User: How can a small helical binder hold on to a surface where aromatic side chains and glycines lie among charged groups, which are costly to strip of water? The target is an ATPase from Micromonospora, and the binder is a 67-residue minibinder.

Target sequence: MGFPDRIERTVRIARPVDDVWAAITSAEGLGTWFGQRAEVDLRVGGIATVAWDSGERSQLRIERLEPKTIFGYTWPVHGLPADDPRRTYVEFTLNPDGDGTSLTVVETGFAQLGPDEHDVAFAGNTRGWASELDELVAYLHD

Starting binder: MSKEELYEAEMKKRAKKVVKAFKGEPPKDAEEQLHIIAYLAQINFPELSFKQRSDLVAVVKEMLAAQ

In silico complex, binder last:
């Protein structure tokens, strides 16, 4: 068996799909719950740039965009050198769930990494998504 | 000690460990230095969230700048 390729996490958010969609696709949302500043060109092939006060930045290339349903992008593997071309694919899927939303994040592509890089990136992003989804829920709380 | 002071103290402790993990002199190029800091932070403290790791990276940057 190979190294795990896939992270998946689902949360229920007590907010309508439109609110959740805006939070995950807007510069205001991505620059608050996910990073500290963001710019978003919301179209397939567009770039969302997310930045932190540390000076860290991540460029998300939007690969899939089905309004209010699917938001998918590739981004650099966290912790690799700036010139490393390897990227993973992240996909958010939104489904209405009563008066709230079921949000699933999936990240794939970790199997392309060597053993040492995989151990760090996969474990880090597994814990990272758990923490980031808690931040998203907090951001959306009134 | 407040929760904020405890958090900052823990981050400084972690940052010292990251600084010690450098092999040789840190690179002069700021972007290259930042990536190595982020990598060392991740391998030494894989349990941190993205925000916590960003905070740690910032503290390490400050320590390296202060020499």
């Amino acid at each position: 068996m190979g190294f795990p390729d896939r992270i998946e996490r689902t949360v229920r958010i007590a907010r309508p799909v439109d609110d959740v969609w805006a939070a995950i696709t807007s510069a205001e949302g991505l620059g608050t719950w996910f990073g500290q500043r963001a710019e978003v060109d919301l179209r397939v092939g567009g770039i969302a740039t997310v930045a932190w006060d540390s000076g860290e930045r991540s460029q998300l290339r939007i690969e899939r965009l089905e309004p209010k349903t699917i938001f998918g992008y590739t981004w650099p593997v966290h912790g690799l050198p700036a010139d490393d071309p390897r990227r993973t694919y992240v996909e958010f899927t939104l489904n209405p769930d009563g008066d709230g939303t079921s949000l699933t994040v999936v990240e794939t592509g970790f199997a392309q990494l060597g053993p040492d890089e995989h151990d760090v990136a996969f474990a880090g992003n597994t814990r990272g998504w758990a923490s980031e989804l808690d931040e998203l829920v907090a951001y959306l709380h009134d | 000690m407040s929760k904020e002071e405890l958090y900052e103290a823990e981050m400084k402790k972690r940052a010292k460990k990251v600084v010690k993990a450098f092999k040789g002199e840190p690179p002069k190029d700021a972007e290259e230095q930042l990536h190595i800091i982020a990598y060392l932070a991740q391998i030494n403290f894989p349990e941190l969230s993205f925000k916590q790791r960003s905070d740690l990276v910032a503290v390490v940057k400050e320590m390296l700048a202060a020499q």

Advisor: In general, it has to cover nonpolar surface while giving buried polar groups new partners. The starting design has no reliably predicted placement on this target. All structures and binding effects here come from a structure prediction model, so they are plausible estimates and not measurements. Each round compares a binder substitution with the reference, the best design so far.

User: What does E47M do, in the loop between binder helices 2 and 3?

Advisor: E47 has no dependable contacts to start from, and predicted binding is essentially unchanged. The methionine only grazes target R127, apparently too little to matter, so it is not kept.

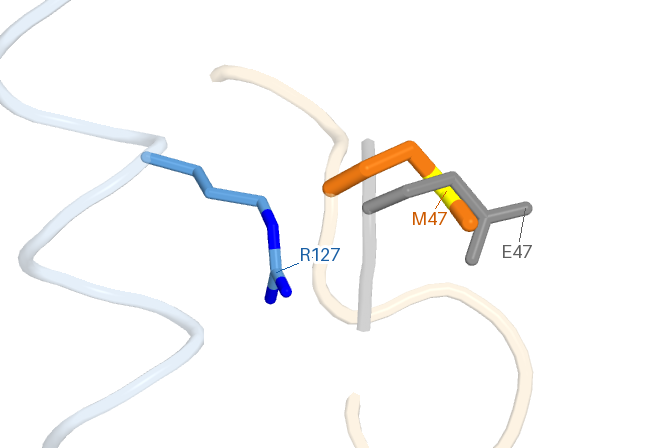
E47M is shown near target R127, with the old side chain gray, the new one orange and target residues blue. Dashes in these pictures mark polar contacts in a single prediction; the text counts only contacts that most of the models share.

User: What about P46M, next door in that loop?

Advisor: The proline has no assignable partner in the reference. This design ranks lower, and its placement stays uncertain. Losing proline's rigidity may loosen the loop, but no contacts explain the result.

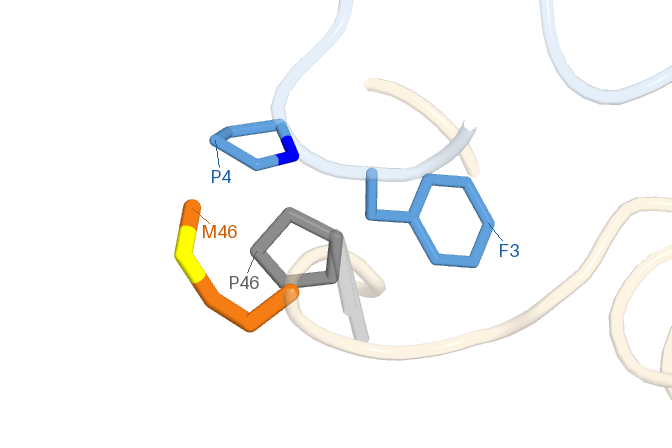
P46M is shown with target F3 and P4, the old binder laid onto the new pose.

User: And K61Y, in binder helix 3?

Advisor: K61 likewise has no trustworthy contacts at this stage. Tyrosine is computed to be unfavorable. The binder still finds no definite position, which leaves the cause open.

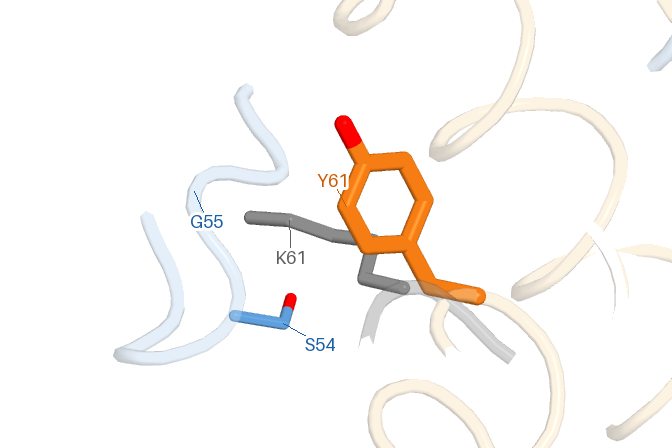
K61Y is shown with target S54 and G55.

User: How does an aromatic ring in the loop fare, with E47F?

Advisor: It replaces the same unplaced glutamate, and the design ranks about level with the reference. No clear binding mode emerges, so a hydrophobic residue here seems insufficient to settle the binder.

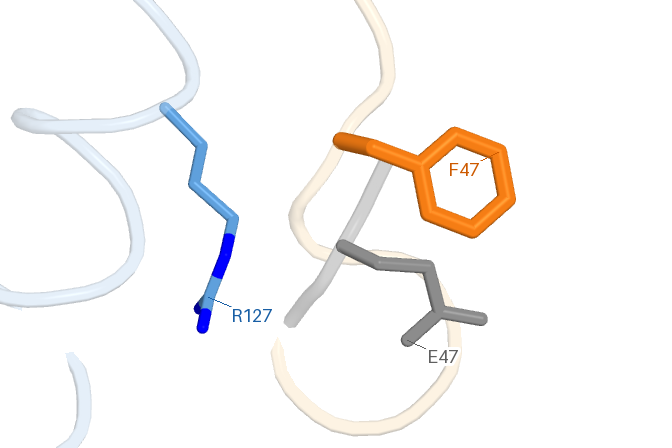
E47F is shown with target R127.

User: What happens with Q42D, in binder helix 2?

Advisor: The glutamine's partners are undefined so far. The shorter, negatively charged aspartate underperforms in silico, and the complex remains too uncertain to say why.

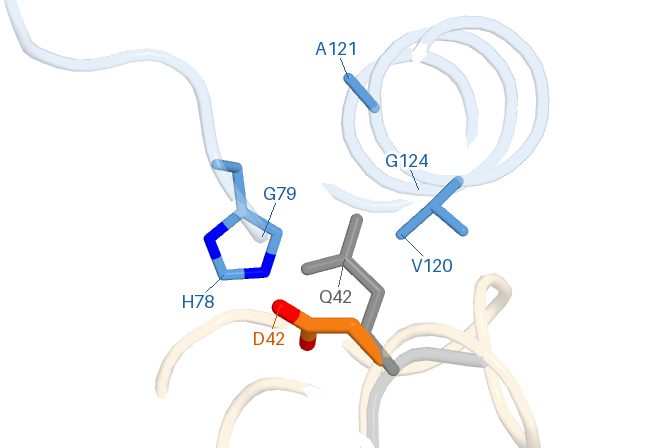
Q42D is shown with target H78, G79, V120, A121 and G124.

User: And F50E, in binder helix 3?

Advisor: F50 has no established contacts in the reference. The variant ranks worse, again without a dependable placement. Trading a large nonpolar ring for a charge may remove useful packing surface.

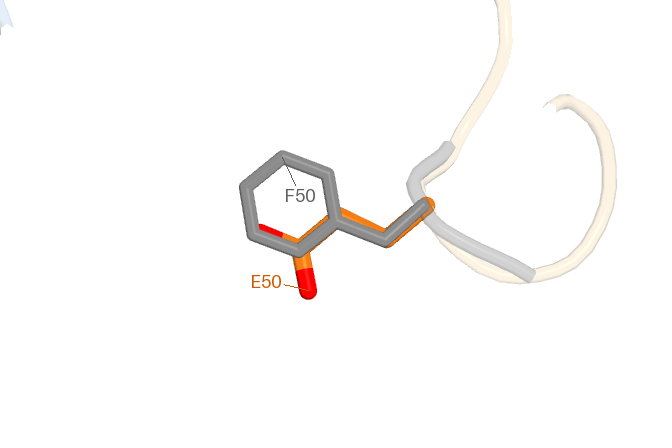
F50E is shown with the old binder laid onto the new pose and no target residue near enough to draw.

User: What about a neutral side chain there, F50Q?

Advisor: Starting from the same phenylalanine, predicted binding is reduced, and the docking stays unresolved. Since both glutamate and glutamine do worse, lost hydrophobicity is a likelier cause than charge alone.

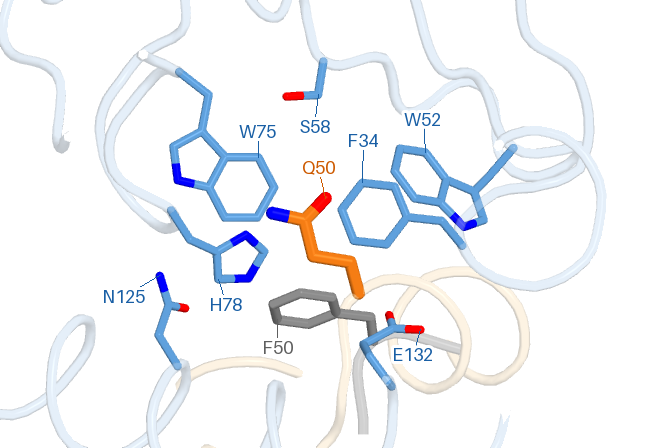
F50Q is shown with target residues including F34, W52, W75, H78 and E132.

User: What does A58L do, farther along helix 3?

Advisor: The alanine has no reliable contacts in the starting design, which is still the reference. Leucine ranks far better, and A58L is carried forward. The binder now takes a defined position, with L58 resting against target D53 and S54. The larger side chain probably reaches a target loop that alanine cannot cover; even polar residues offer backbone and carbon atoms for packing.

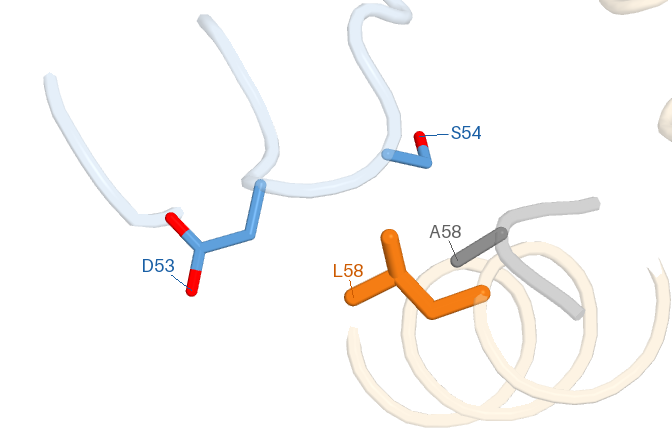
A58L is shown with target D53 and S54.

User: On that background, how does E47R fare?

Advisor: In the new reference, the backbone of binder E47 hydrogen-bonds to target S131. The charge reversal ranks far lower, and the defined placement disappears. Repulsion from nearby target R127 is a plausible cause. That would fit the tolerance of uncharged methionine and phenylalanine, although those were compared with a reference that had no settled position to lose.

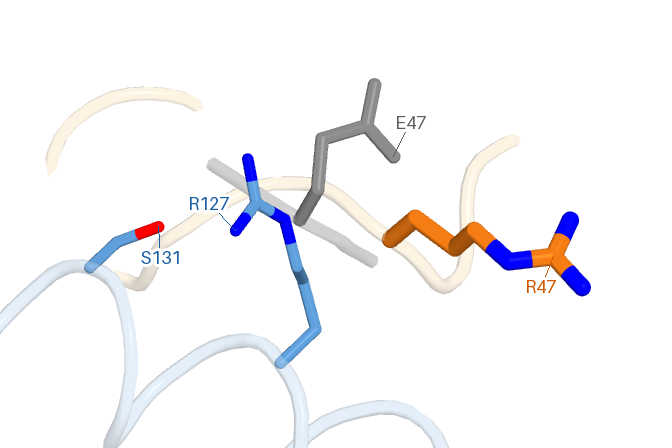
E47R is shown with target R127 and S131.

User: What about S49D, in the same binder loop?

Advisor: S49 lies against target S131 and E135 and hydrogen-bonds to the latter. Aspartate is computed to be strongly unfavorable, leaving no credible arrangement of the complex. It likely puts a negative charge beside the target's carboxylate, just where serine can donate a hydrogen bond.

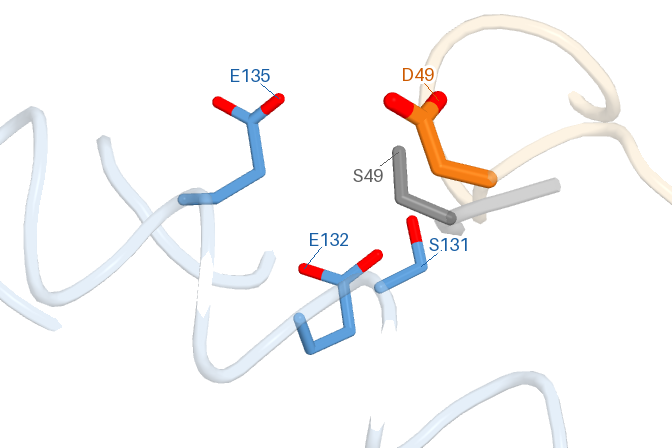
S49D is shown with target S131, E132 and E135.

User: And Q52Y, in binder helix 3?

Advisor: Q52 makes only glancing contact with target E135. Predicted binding is greatly reduced. Tyrosine touches that glutamate just as lightly, but binder S49 loses its hydrogen bond to it. Binder K51 also loses its hydrogen bond to the target T32 backbone and its packing against target G35. The bulky ring may displace its neighbors from their partners.

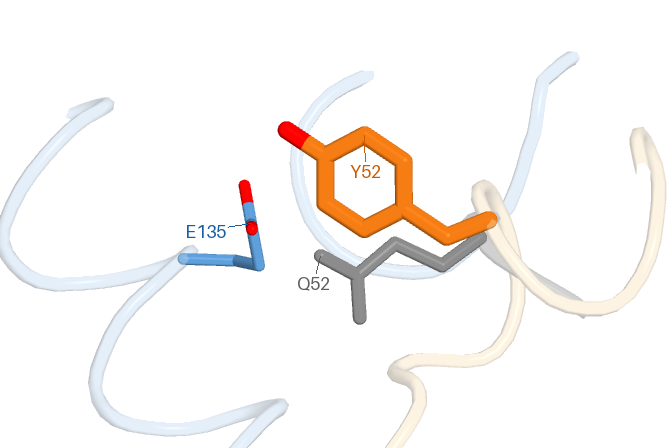
Q52Y is shown with target E135.

User: What does F50M do?

Advisor: F50 now sits among target F34, W52, W75, H78 and E132, with its backbone hydrogen-bonded to E132. Methionine outperforms it in silico and joins A58L in the reference. M50 keeps that bond and the packing with target W52, H78 and E132, while binder Q42 gains contact with target V120. Given the polar variants tried earlier, this pocket seems to prefer a nonpolar occupant, and a flexible one may seat the binder better than a rigid ring.

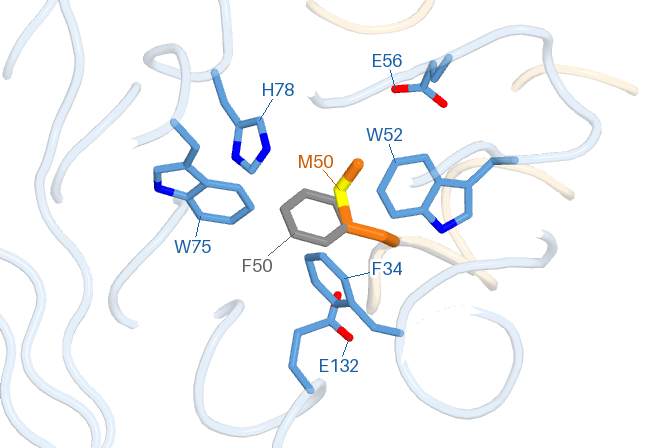
F50M is shown with target F34, W52, E56, W75, H78 and E132.

User: How does L34Y fare, in binder helix 2?

Advisor: L34 covers target S54, G55 and E56. The tyrosine design ranks far worse. Y34 still meets target S54 and forms a hydrogen bond to target E56, and binder E47 gains contact with target R127. However, the packing against target G55 and E56 goes, as does the bond from binder K61 to the target S54 backbone. A close fit along this stretch probably matters more than the added hydrogen bond.

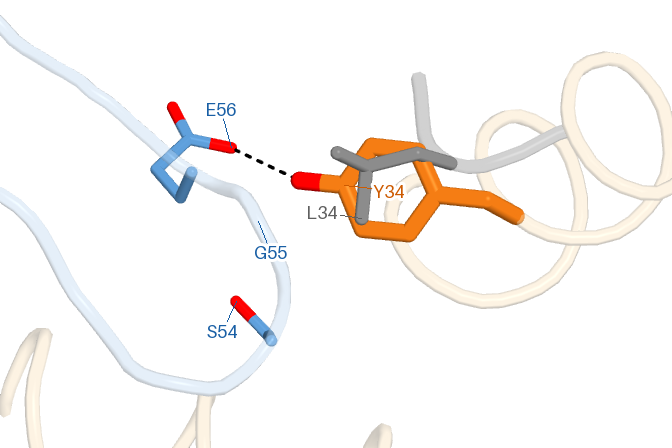
L34Y is shown with target S54, G55 and E56.

User: And L48A, in the binder loop?

Advisor: L48 only brushes target G128 and S131. Alanine ranks lower. It brushes the same residues, but binder S49 no longer packs against target E135, and binder K51 loses its salt bridge to that glutamate. Leucine may therefore brace the loop so that its neighbors reach the target.

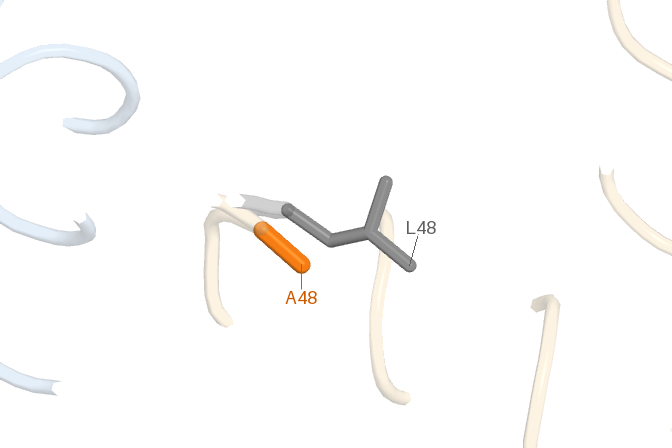
L48A is shown with no target residue near enough to draw.

User: What happens with Q42F?

Advisor: In the reference, Q42 reaches from helix 2 to target H78 and V120. Predicted binding is improved, and Q42F is kept alongside F50M and A58L. The ring retains those contacts and adds target G124, where the lack of a side chain probably leaves room for a flat group. Aspartate, tried earlier, offers no such surface. Elsewhere, binder P46 gains contact with target G124, and salt bridges form from binder E31 to target R57 and from binder E47 to target R127.

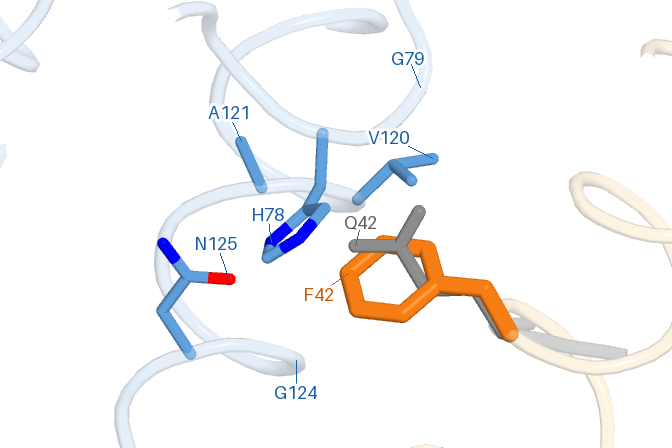
Q42F is shown with target H78, G79, V120, A121, G124 and N125.

User: What about Y39M, also in helix 2?

Advisor: Y39 leans on target G79. The variant ranks about the same, so the reference stays. Methionine covers the same glycine, suggesting that this contact does not need a ring. The salt bridge from binder E31 to target R57 disappears without an evident cost.

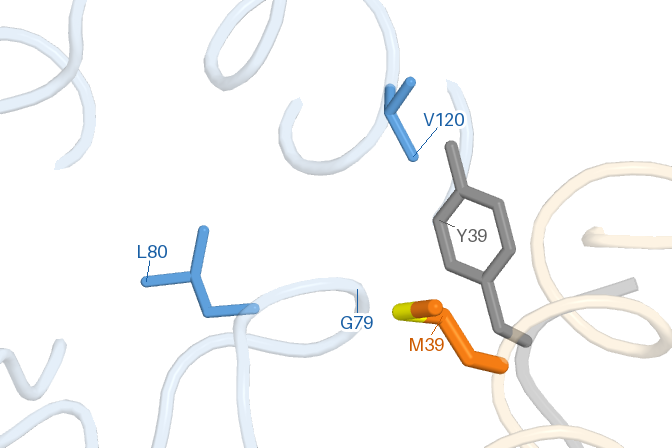
Y39M is shown with target G79, L80 and V120.

User: And Q33E, in the same helix?

Advisor: Q33 has no persistent contact with the target. Predicted binding is about unchanged, and the substitution is not adopted. Glutamate finds no steady partner either, which probably explains the tolerance. The bridge between binder E31 and target R57 again drops out, hinting that it contributes little.

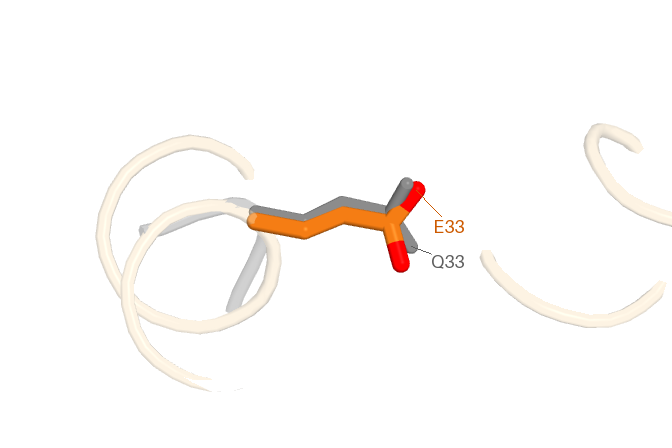
Q33E is shown with no target residue near enough to draw.

User: Which design is best overall?

Advisor: The one carrying Q42F, F50M and A58L. It ranks far better than the start and has a confidently predicted interface.

Final binder: MSKEELYEAEMKKRAKKVVKAFKGEPPKDAEEQLHIIAYLAFINFPELSMKQRSDLVLVVKEMLAAQ

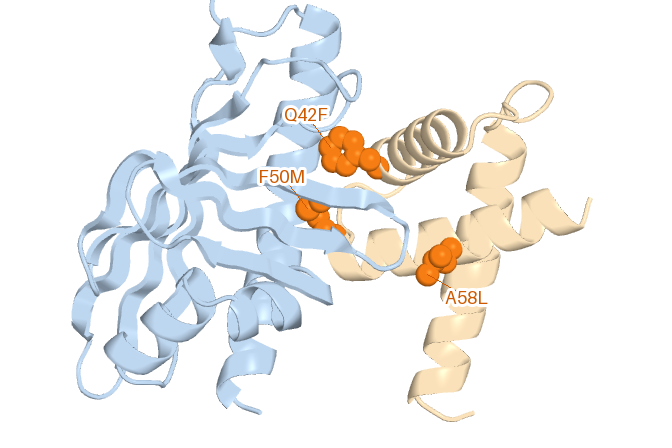
The whole final complex is shown with the target pale blue, the binder pale orange and the side chains that differ from the start as orange spheres.

User: What does this target want from a binder?

Advisor: The predictions favor nonpolar side chains matched to each patch. Leucine at binder position 58 meets target D53 and S54. Methionine at 50 lies among target F34, W52, H78 and E132 in the final complex, and phenylalanine at 42 covers target H78, V120 and G124. Leucine at 34 fits along target S54 to E56.

Around these, they favor polar groups with complementary partners. Binder S49 offers a small hydrogen-bond donor to target E135, and binder K51 offers it a positive charge. Binder E47 pairs with target R127 and binder R53 with target E56, while binder S54 and K61 hydrogen-bond to the backbone around target S54. Binder K51, R53 and S54 are never substituted, so their roles rest on modelled contacts alone. Binder P46 and L48 appear worth keeping, probably for loop shape.

The predictions disfavor, on the binder, arginine at 47, aspartate at 42 or 49, polar residues at 50, and tyrosine at 34, 52 or 61. They also argue for care at positions such as 48 and 52, which hardly touch the target but seem to help their neighbors do so.